# Mutating a helical minibinder against YceD

The target was the large ribosomal RNA subunit accumulation protein YceD from a Gammaproteobacteria bacterium: MSENFPDQISPINFARNGKSIQQTLAIREFERACSMLANESGNLTVKLLFTLDESNLPILCGSVEATLQLNCQRCMEPMDITIESPFNMALIVKEAEEETLPEEYEALLVDEKTFSLRDFIEDELILAIPVIANHAADQCGATQFLQDATELPSKERENPFQVLEQLKK

The starting design was a 66-residue minibinder: QKKFYAFEDYIQQFLQYAARRFFLKLYKKKKDDFDESDEIYYKSMERRFDKRFEKLLEKLKKEEQQ

Modelled complex:
Amino acid sequence: MSENFPDQISPINFARNGKSIQQTLAIREFERACSMLANESGNLTVKLLFTLDESNLPILCGSVEATLQLNCQRCMEPMDITIESPFNMALIVKEAEEETLPEEYEALLVDEKTFSLRDFIEDELILAIPVIANHAADQCGATQFLQDATELPSKERENPFQVLEQLKK
Amino acid sequence: QKKFYAFEDYIQQFLQYAARRFFLKLYKKKKDDFDESDEIYYKSMERRFDKRFEKLLEKLKKEEQQ
């Protein structure tokens, strides 16, 4: 399966040929991204379309989607997250072309001859991984500890203004 | 209020932006066979990060004007 995934490509030629790729890859294949995760288990789904827009501009659009395991920053237990990183990019070869792009595109400056598709996918995955991950409040063991800890003071907590009023009397 | 929720989300996105630029710089430093094609690519990715951050700042400014 991963042997059919192209790595070093000509992105402009892929766009001229209307190349479409949809493939599932193992997360463990992406070492830099794995350093951010609780473990290397899981898969990502890559959906790519290299094509020309109405003005014959080469574009790359698609998404990277994955279910990953991160450590919750509150309880330090693993948690599943689902990420999706959509993109809609104009493939340009000169920096000056960026200034004239329609607003709908992000610019991707490429060497017409070589482009590492695996590096691009890994960078998209890294872009999508949250730096801080927390369980939902009702799904986290730390929330139970917090609820127990706050049970005593929350009913009797007064706002600071009321406390000040009491002192004046 | 909605303003406090948006502010926390903004801080999270700012931290993600900063961390991602740091990871890209680490990748450039570790690559032994760094050539002009790699330089072109990473320059483009850094500009992409900068533009996404600029859009986030612009959204925050518009929300504060409400």

The target site combined hydrophobic residues, including Leu109, Phe120, Ile126, Leu127 and the loop from Ile129 to Ile132, with Arg32 and the acidic Glu95, Glu98, Glu106, Asp123 and Glu124. Two binder helices lay across it.

All structures and binding effects described here came from computational prediction, not from experiment. Each mutant was compared with the baseline, the best design up to that point, beginning with the starting sequence.

## Lysine 31 to isoleucine

Predicted affinity decreased after mutation of lysine 31 to isoleucine. This binder loop residue had only grazed the target's Asp119, and the mutant had no reliable pose. Losing a positive charge near an acid may have mattered, but so faint a contact explained little.

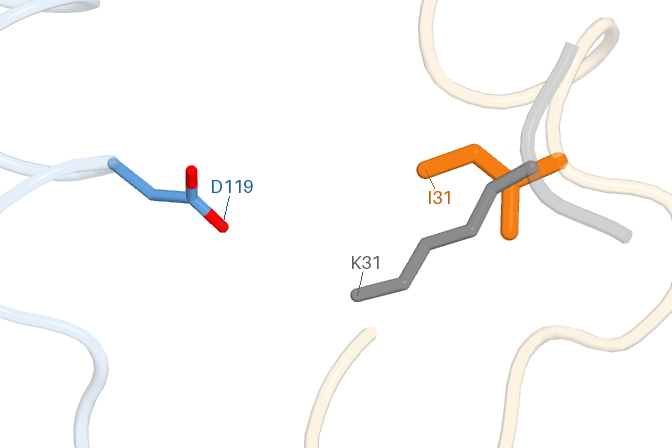
Lysine 31 to isoleucine near target Asp119, with the old side chain in gray, the new in orange and target residues in blue. In every panel, a dashed line is a polar contact in that particular model; the text counts only contacts that most of the models share.

## Leucine 24 to alanine

Modelled binding by the leucine 24 to alanine mutant trailed that of the baseline. Leu24, in the binder's first helix, had only brushed the target's Asp123. The mutant could not be placed with confidence, so the cause remained unclear.

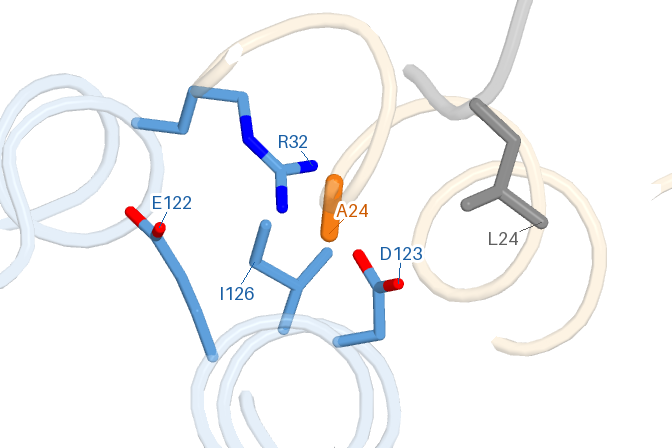
Leucine 24 to alanine, laid onto the earlier pose, near target Arg32, Asp123 and Ile126.

## Arginine 48 to histidine and lysine 51 to alanine

The binder bearing arginine 48 to histidine and lysine 51 to alanine was predicted to engage the target far less tightly. In its second helix, Arg48 had packed against target Met89 and formed salt bridges with Glu106 and Glu124, while Lys51 had paired with target Glu98. No dependable pose emerged, plausibly because positive charges facing an acidic surface had been removed.

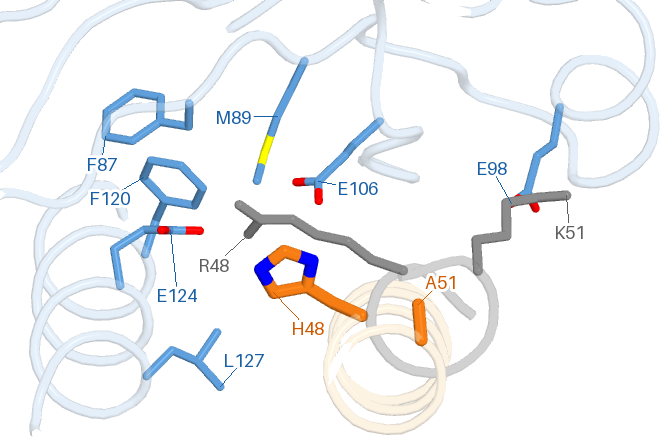
Arginine 48 to histidine and lysine 51 to alanine near target Met89, Glu98, Glu106 and Glu124.

## Glutamine 16 to methionine and arginine 48 to leucine

Together, glutamine 16 to methionine and arginine 48 to leucine strongly disfavored binding in the model. Gln16, in the binder's first helix, had hydrogen-bonded to the backbone of target Ile129. Methionine could not donate that bond, nor could leucine form the arginine's salt bridges. The pose was uncertain, and either mutation could have been responsible.

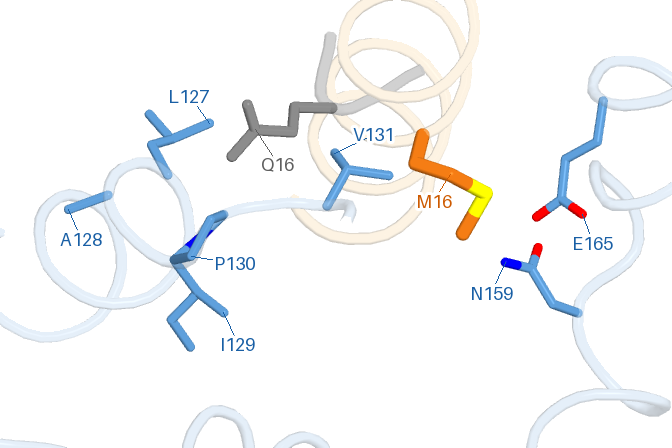
Glutamine 16 to methionine near target Ile129, Pro130 and Val131.

## Arginine 48 to lysine and phenylalanine 49 to tyrosine

Bearing arginine 48 to lysine and phenylalanine 49 to tyrosine, the binder was expected to bind less strongly. Again there was no trustworthy pose. Lysine kept the charge but lacked the broad guanidinium group suited to bridging neighboring acids, and tyrosine added a hydroxyl where binder Phe49 had rested on target Leu127. Their effects could not be separated.

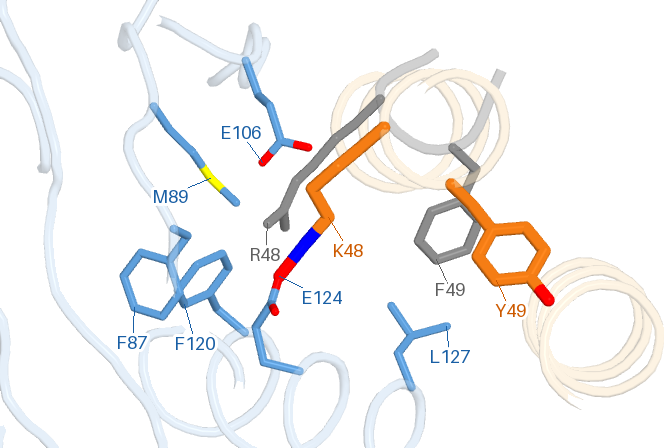
Arginine 48 to lysine and phenylalanine 49 to tyrosine near target Glu106, Glu124 and Leu127.

## Phenylalanine 23 to histidine and phenylalanine 49 to isoleucine

Much tighter binding was computed for phenylalanine 23 to histidine with phenylalanine 49 to isoleucine. His23, in the binder's first helix, kept the packing against target Met36 and Ile126, whereas Ile49 scarcely reached Leu127. The pose shifted, and binder Gln16 gained a hydrogen bond to the backbone of target Val131. Smaller side chains may have let the helices settle better. Both mutations entered the baseline.

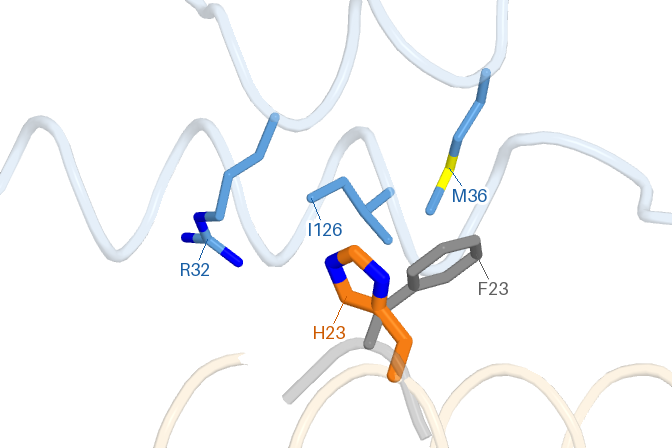
Phenylalanine 23 to histidine near target Arg32, Met36 and Ile126.

## Arginine 20 to phenylalanine

Predicted affinity increased with arginine 20 to phenylalanine. The arginine, in the binder's first helix, had hydrogen-bonded to the target backbone at Ile126 and Ile129. Phenylalanine gave up those bonds but packed against target Asp123, Ile126 and Leu127, a largely nonpolar patch that probably suited a ring. Binder Gln12 also gained contacts from target Pro130 to Ile132. This mutant became the baseline.

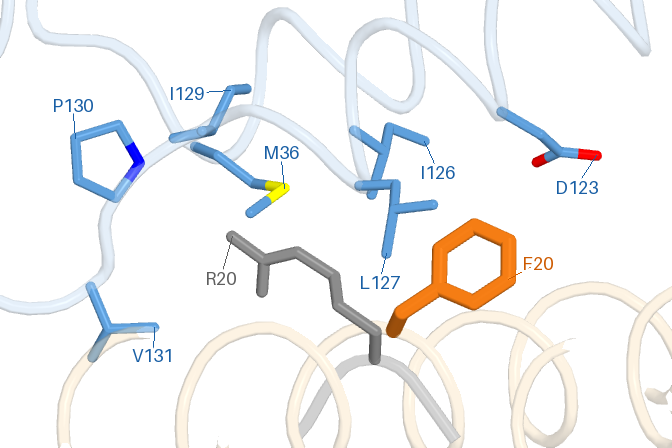
Arginine 20 to phenylalanine near target Asp123, Ile126 and Leu127.

## Glutamine 13 to lysine and tyrosine 27 to glutamate

Modelled binding by the mutant with glutamine 13 to lysine and tyrosine 27 to glutamate surpassed that of the baseline. In the binder's first helix, position 13 made no lasting target contact before or after, while Glu27 packed against target Arg32 as tyrosine had. Opposite charges may have helped, although no salt bridge appeared. Binder His23 gained hydrogen bonds to target Arg32 and Asp123. Both mutations were carried forward.

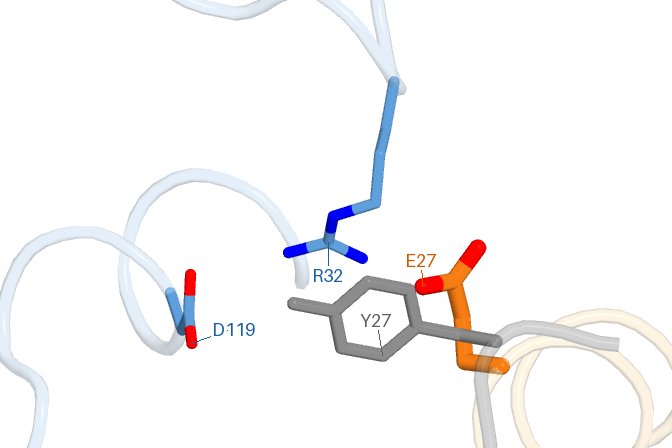
Tyrosine 27 to glutamate near target Arg32 and Asp119.

## Glutamine 16 to aspartate and histidine 23 to glutamate

With glutamine 16 to aspartate and histidine 23 to glutamate, the binder was predicted to engage the target far less tightly. Binder Asp16 exchanged hydrogen bonds to the backbone of target Leu127 and Ala128 for a bond to Val131, and binder Gln12 lost its backbone bonds. Glu23 kept none of the histidine's contacts, perhaps being repelled by target Asp123.

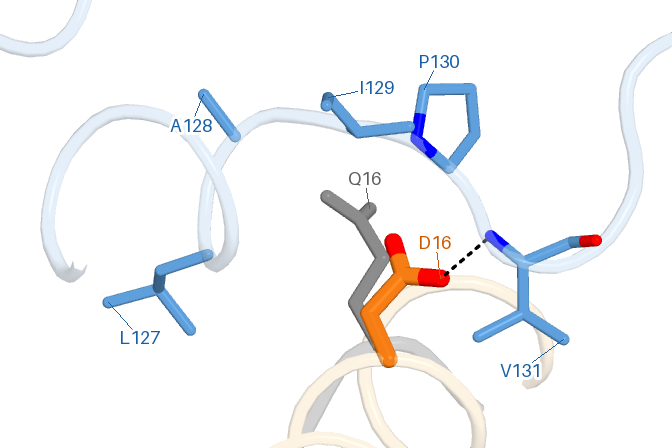
Glutamine 16 to aspartate near the target segment from Leu127 to Val131.

## Lysine 31 to isoleucine in the updated baseline

Lysine 31 to isoleucine strongly disfavored predicted binding in this background. Neither side chain touched the target consistently, yet hydrogen bonds from binder His23 and Ser37 to target Asp123 and Asp111 disappeared. The effect seemed indirect, possibly arising from loop shape or overall charge.

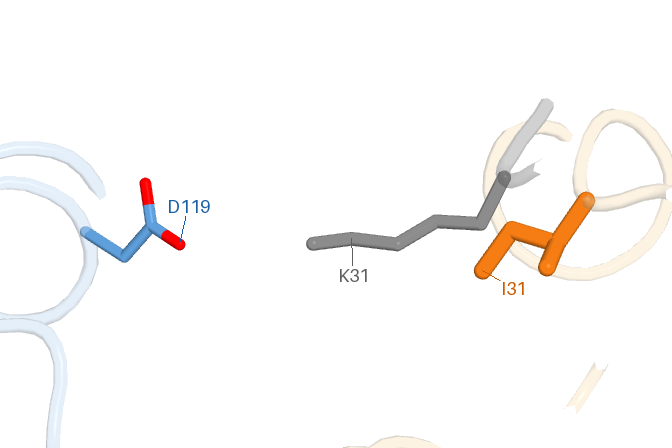
Lysine 31 to isoleucine near target Asp119.

## Alanine 19 to glycine and glutamate 27 to methionine

Bearing alanine 19 to glycine and glutamate 27 to methionine, the binder was expected to bind less strongly. Binder Gly19 lost a marginal contact with target Val131, and Met27 still packed against target Arg32, now without a complementary charge. Glycine also tends to destabilize helices, so either change could have contributed.

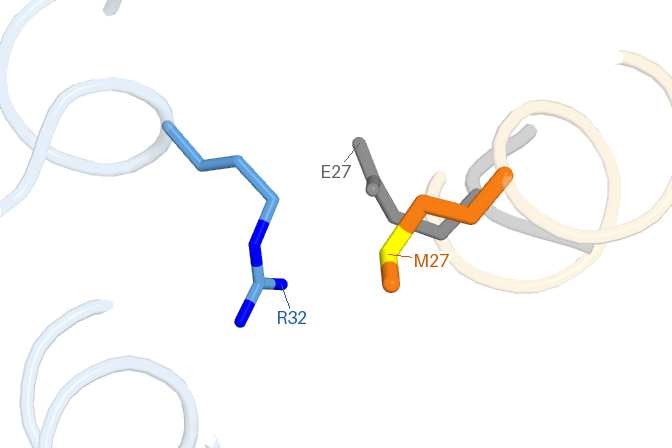
Glutamate 27 to methionine near target Arg32.

## Phenylalanine 20 to arginine

Much weaker binding was computed for the reversion of phenylalanine 20 to arginine. Binder Arg20 hydrogen-bonded to the backbone of target Ile129 and still touched Leu127, but lost the packing against Asp123 and Ile126. The pose shifted, and binder His23 parted from target Arg32. Ring packing apparently outweighed a polar bond here.

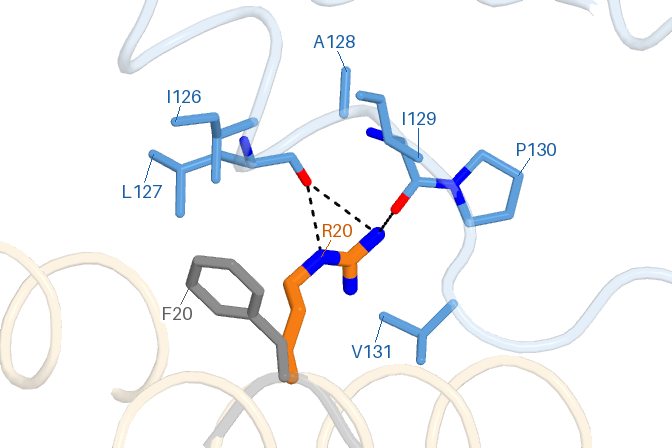
Phenylalanine 20 to arginine near target Ile126, Leu127 and Ile129, with the old binder laid onto the new pose.

## Histidine 23 to glutamate and glutamate 36 to histidine

Predicted affinity decreased following histidine 23 to glutamate with glutamate 36 to histidine. Binder Glu23 again lost the contacts with target Arg32, Asp123 and Ile126, and the pose moved. His36, in the binder's second helix, gained only a glancing contact with target Asp111.

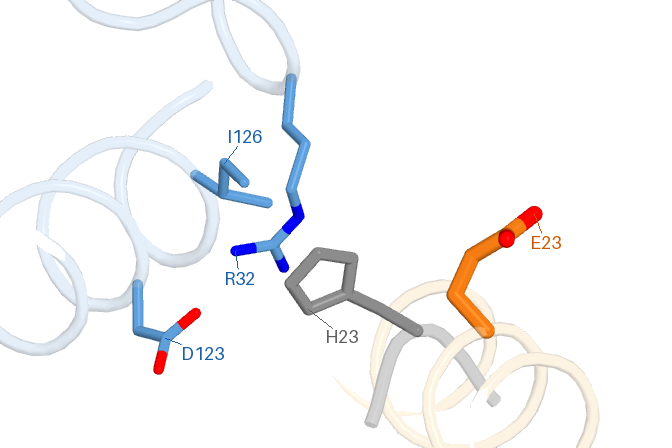
Histidine 23 to glutamate near target Arg32, Asp123 and Ile126.

## Lysine 43 to arginine and arginine 47 to methionine

Modelled binding by the mutant with lysine 43 to arginine and arginine 47 to methionine fell far behind the baseline. In the binder's second helix, Arg43 preserved the salt bridge with target Glu95. Met47 packed against target Glu95, Glu98 and Leu109, but the bridge to Glu98 was gone and the pose shifted.

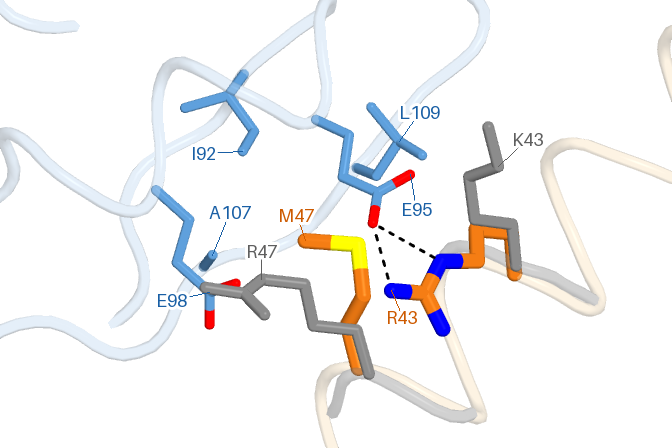
Lysine 43 to arginine and arginine 47 to methionine near target Glu95, Glu98 and Leu109, with the old binder laid onto the new pose.

## Arginine 47 to methionine

The binder bearing only arginine 47 to methionine was predicted to engage the target far less tightly. Broader packing again replaced the salt bridge with target Glu98, and in the altered pose binder His23 lost its hydrogen bonds. This mutation was thus sufficient for a large loss, suggesting that the acidic patch needed a positive partner.

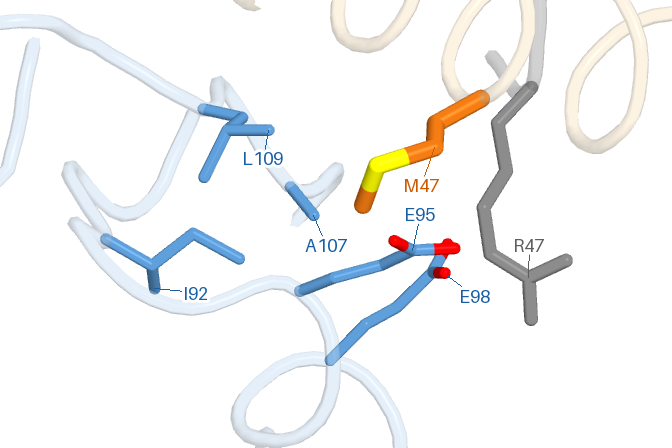
Arginine 47 to methionine near target Glu95, Glu98 and Leu109.

## Lysine 43 to arginine

Lysine 43 to arginine alone had an essentially neutral influence on predicted binding. The salt bridge with target Glu95 persisted, and binder Arg47 also paired with that acid. Either basic residue seemed adequate, and the baseline kept lysine.

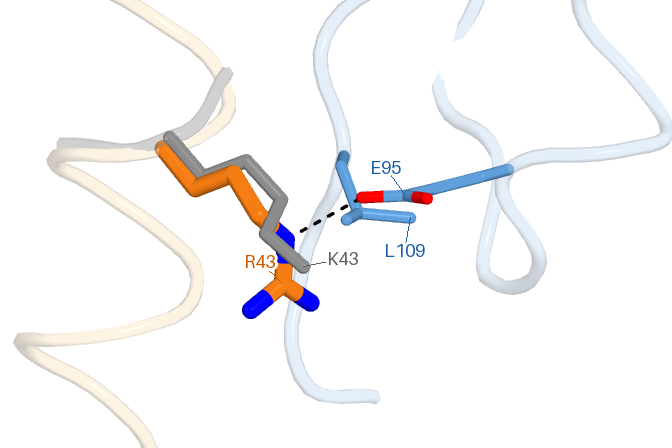
Lysine 43 to arginine near target Glu95 and Leu109.

## Glutamine 12 to glutamate

Bearing glutamine 12 to glutamate, the binder was expected to bind much less strongly. Gln12, in its first helix, had packed against target Pro130 and Ile132 and hydrogen-bonded to the backbone of Val131 and Ile132. Glutamate barely reached this loop, and the pose shifted. Although similar in shape, a carboxylate cannot donate hydrogen bonds as an amide does, which probably explained the loss.

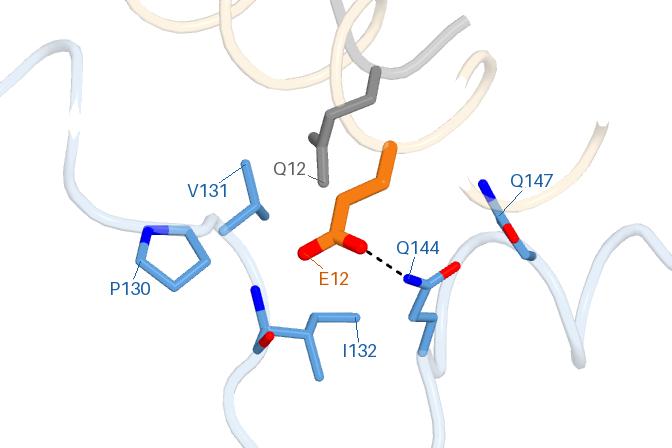
Glutamine 12 to glutamate near target Pro130, Val131 and Ile132.

## Histidine 23 to glutamate and lysine 30 to arginine

Much weaker binding was computed for histidine 23 to glutamate with lysine 30 to arginine. Binder position 30 had no stable target contact either way, while Glu23 again failed to engage the target. Glutamate 23 was never tested alone, but every mutant containing it fared worse, making it the likely cause.

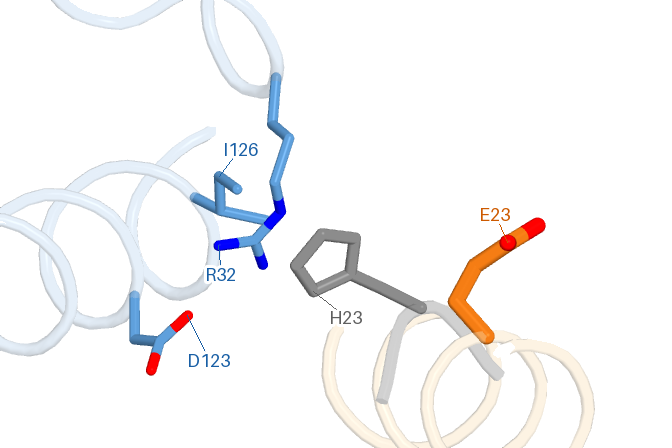
Histidine 23 to glutamate near target Arg32, Asp123 and Ile126.

## Phenylalanine 4 to methionine and methionine 45 to leucine

Predicted affinity decreased after phenylalanine 4 to methionine with methionine 45 to leucine. Binder position 4 made no persistent target contact. In the second helix, Met45 had packed against target Phe120, whereas Leu45 met Asp123, plausibly a poorer partner for a nonpolar group. The pose shifted, and binder His23 lost its hydrogen bonds.

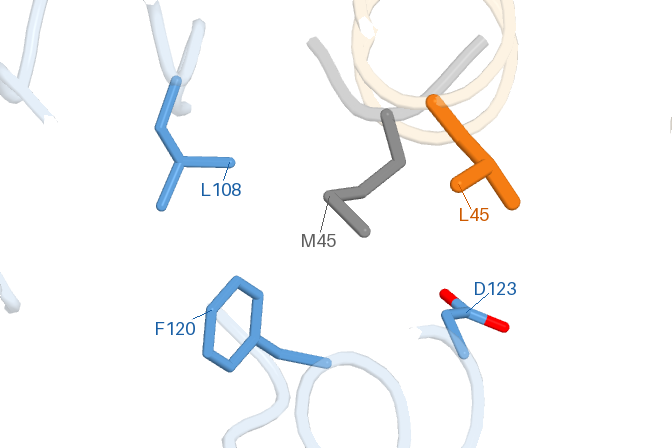
Methionine 45 to leucine near target Leu108, Phe120 and Asp123.

## The final design and what the predictions favored

The best design carried glutamine 13 to lysine, arginine 20 to phenylalanine, phenylalanine 23 to histidine, tyrosine 27 to glutamate and phenylalanine 49 to isoleucine. It had a confidently modelled interface and far stronger predicted binding than the starting design.

Its sequence was: QKKFYAFEDYIQKFLQYAAFRFHLKLEKKKKDDFDESDEIYYKSMERRIDKRFEKLLEKLKKEEQQ

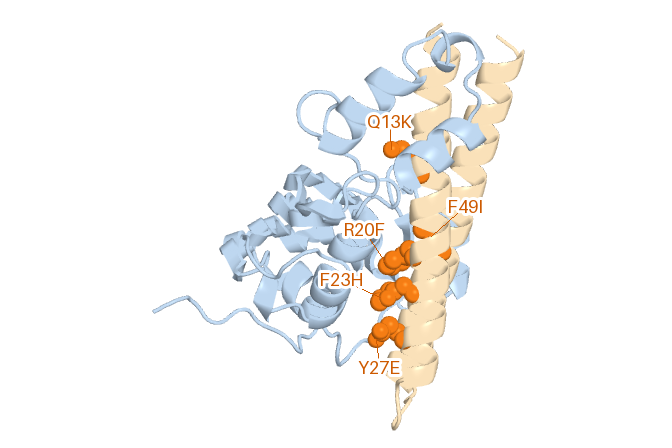
The final complex, with the target in pale blue, the binder in pale orange and side chains differing from the start as orange spheres.

In the binder's first helix, the predictions favored neutral amides at positions 12 and 16 for the target backbone between Leu127 and Ile132, and an aromatic ring at position 20 against target Ile126 and Leu127. Histidine suited position 23, between target Arg32 and Asp123, with glutamate at 27 a plausible further partner for Arg32.

In the second helix, they favored positive side chains at positions 43, 47, 48, 51 and 52, facing target Glu95, Glu98, Glu106 and Glu124, with the clearest evidence for Arg47. Binder Ile40, Tyr41 and Met45 supplied packing against target Leu109, Phe115 and Phe120.

The predictions argued against trading salt bridges for hydrophobic contact and against acids at binder position 12 or, less certainly, 16 and 23. They also favored leaving binder Leu24 and Lys31 in place, even though these residues hardly touched the target.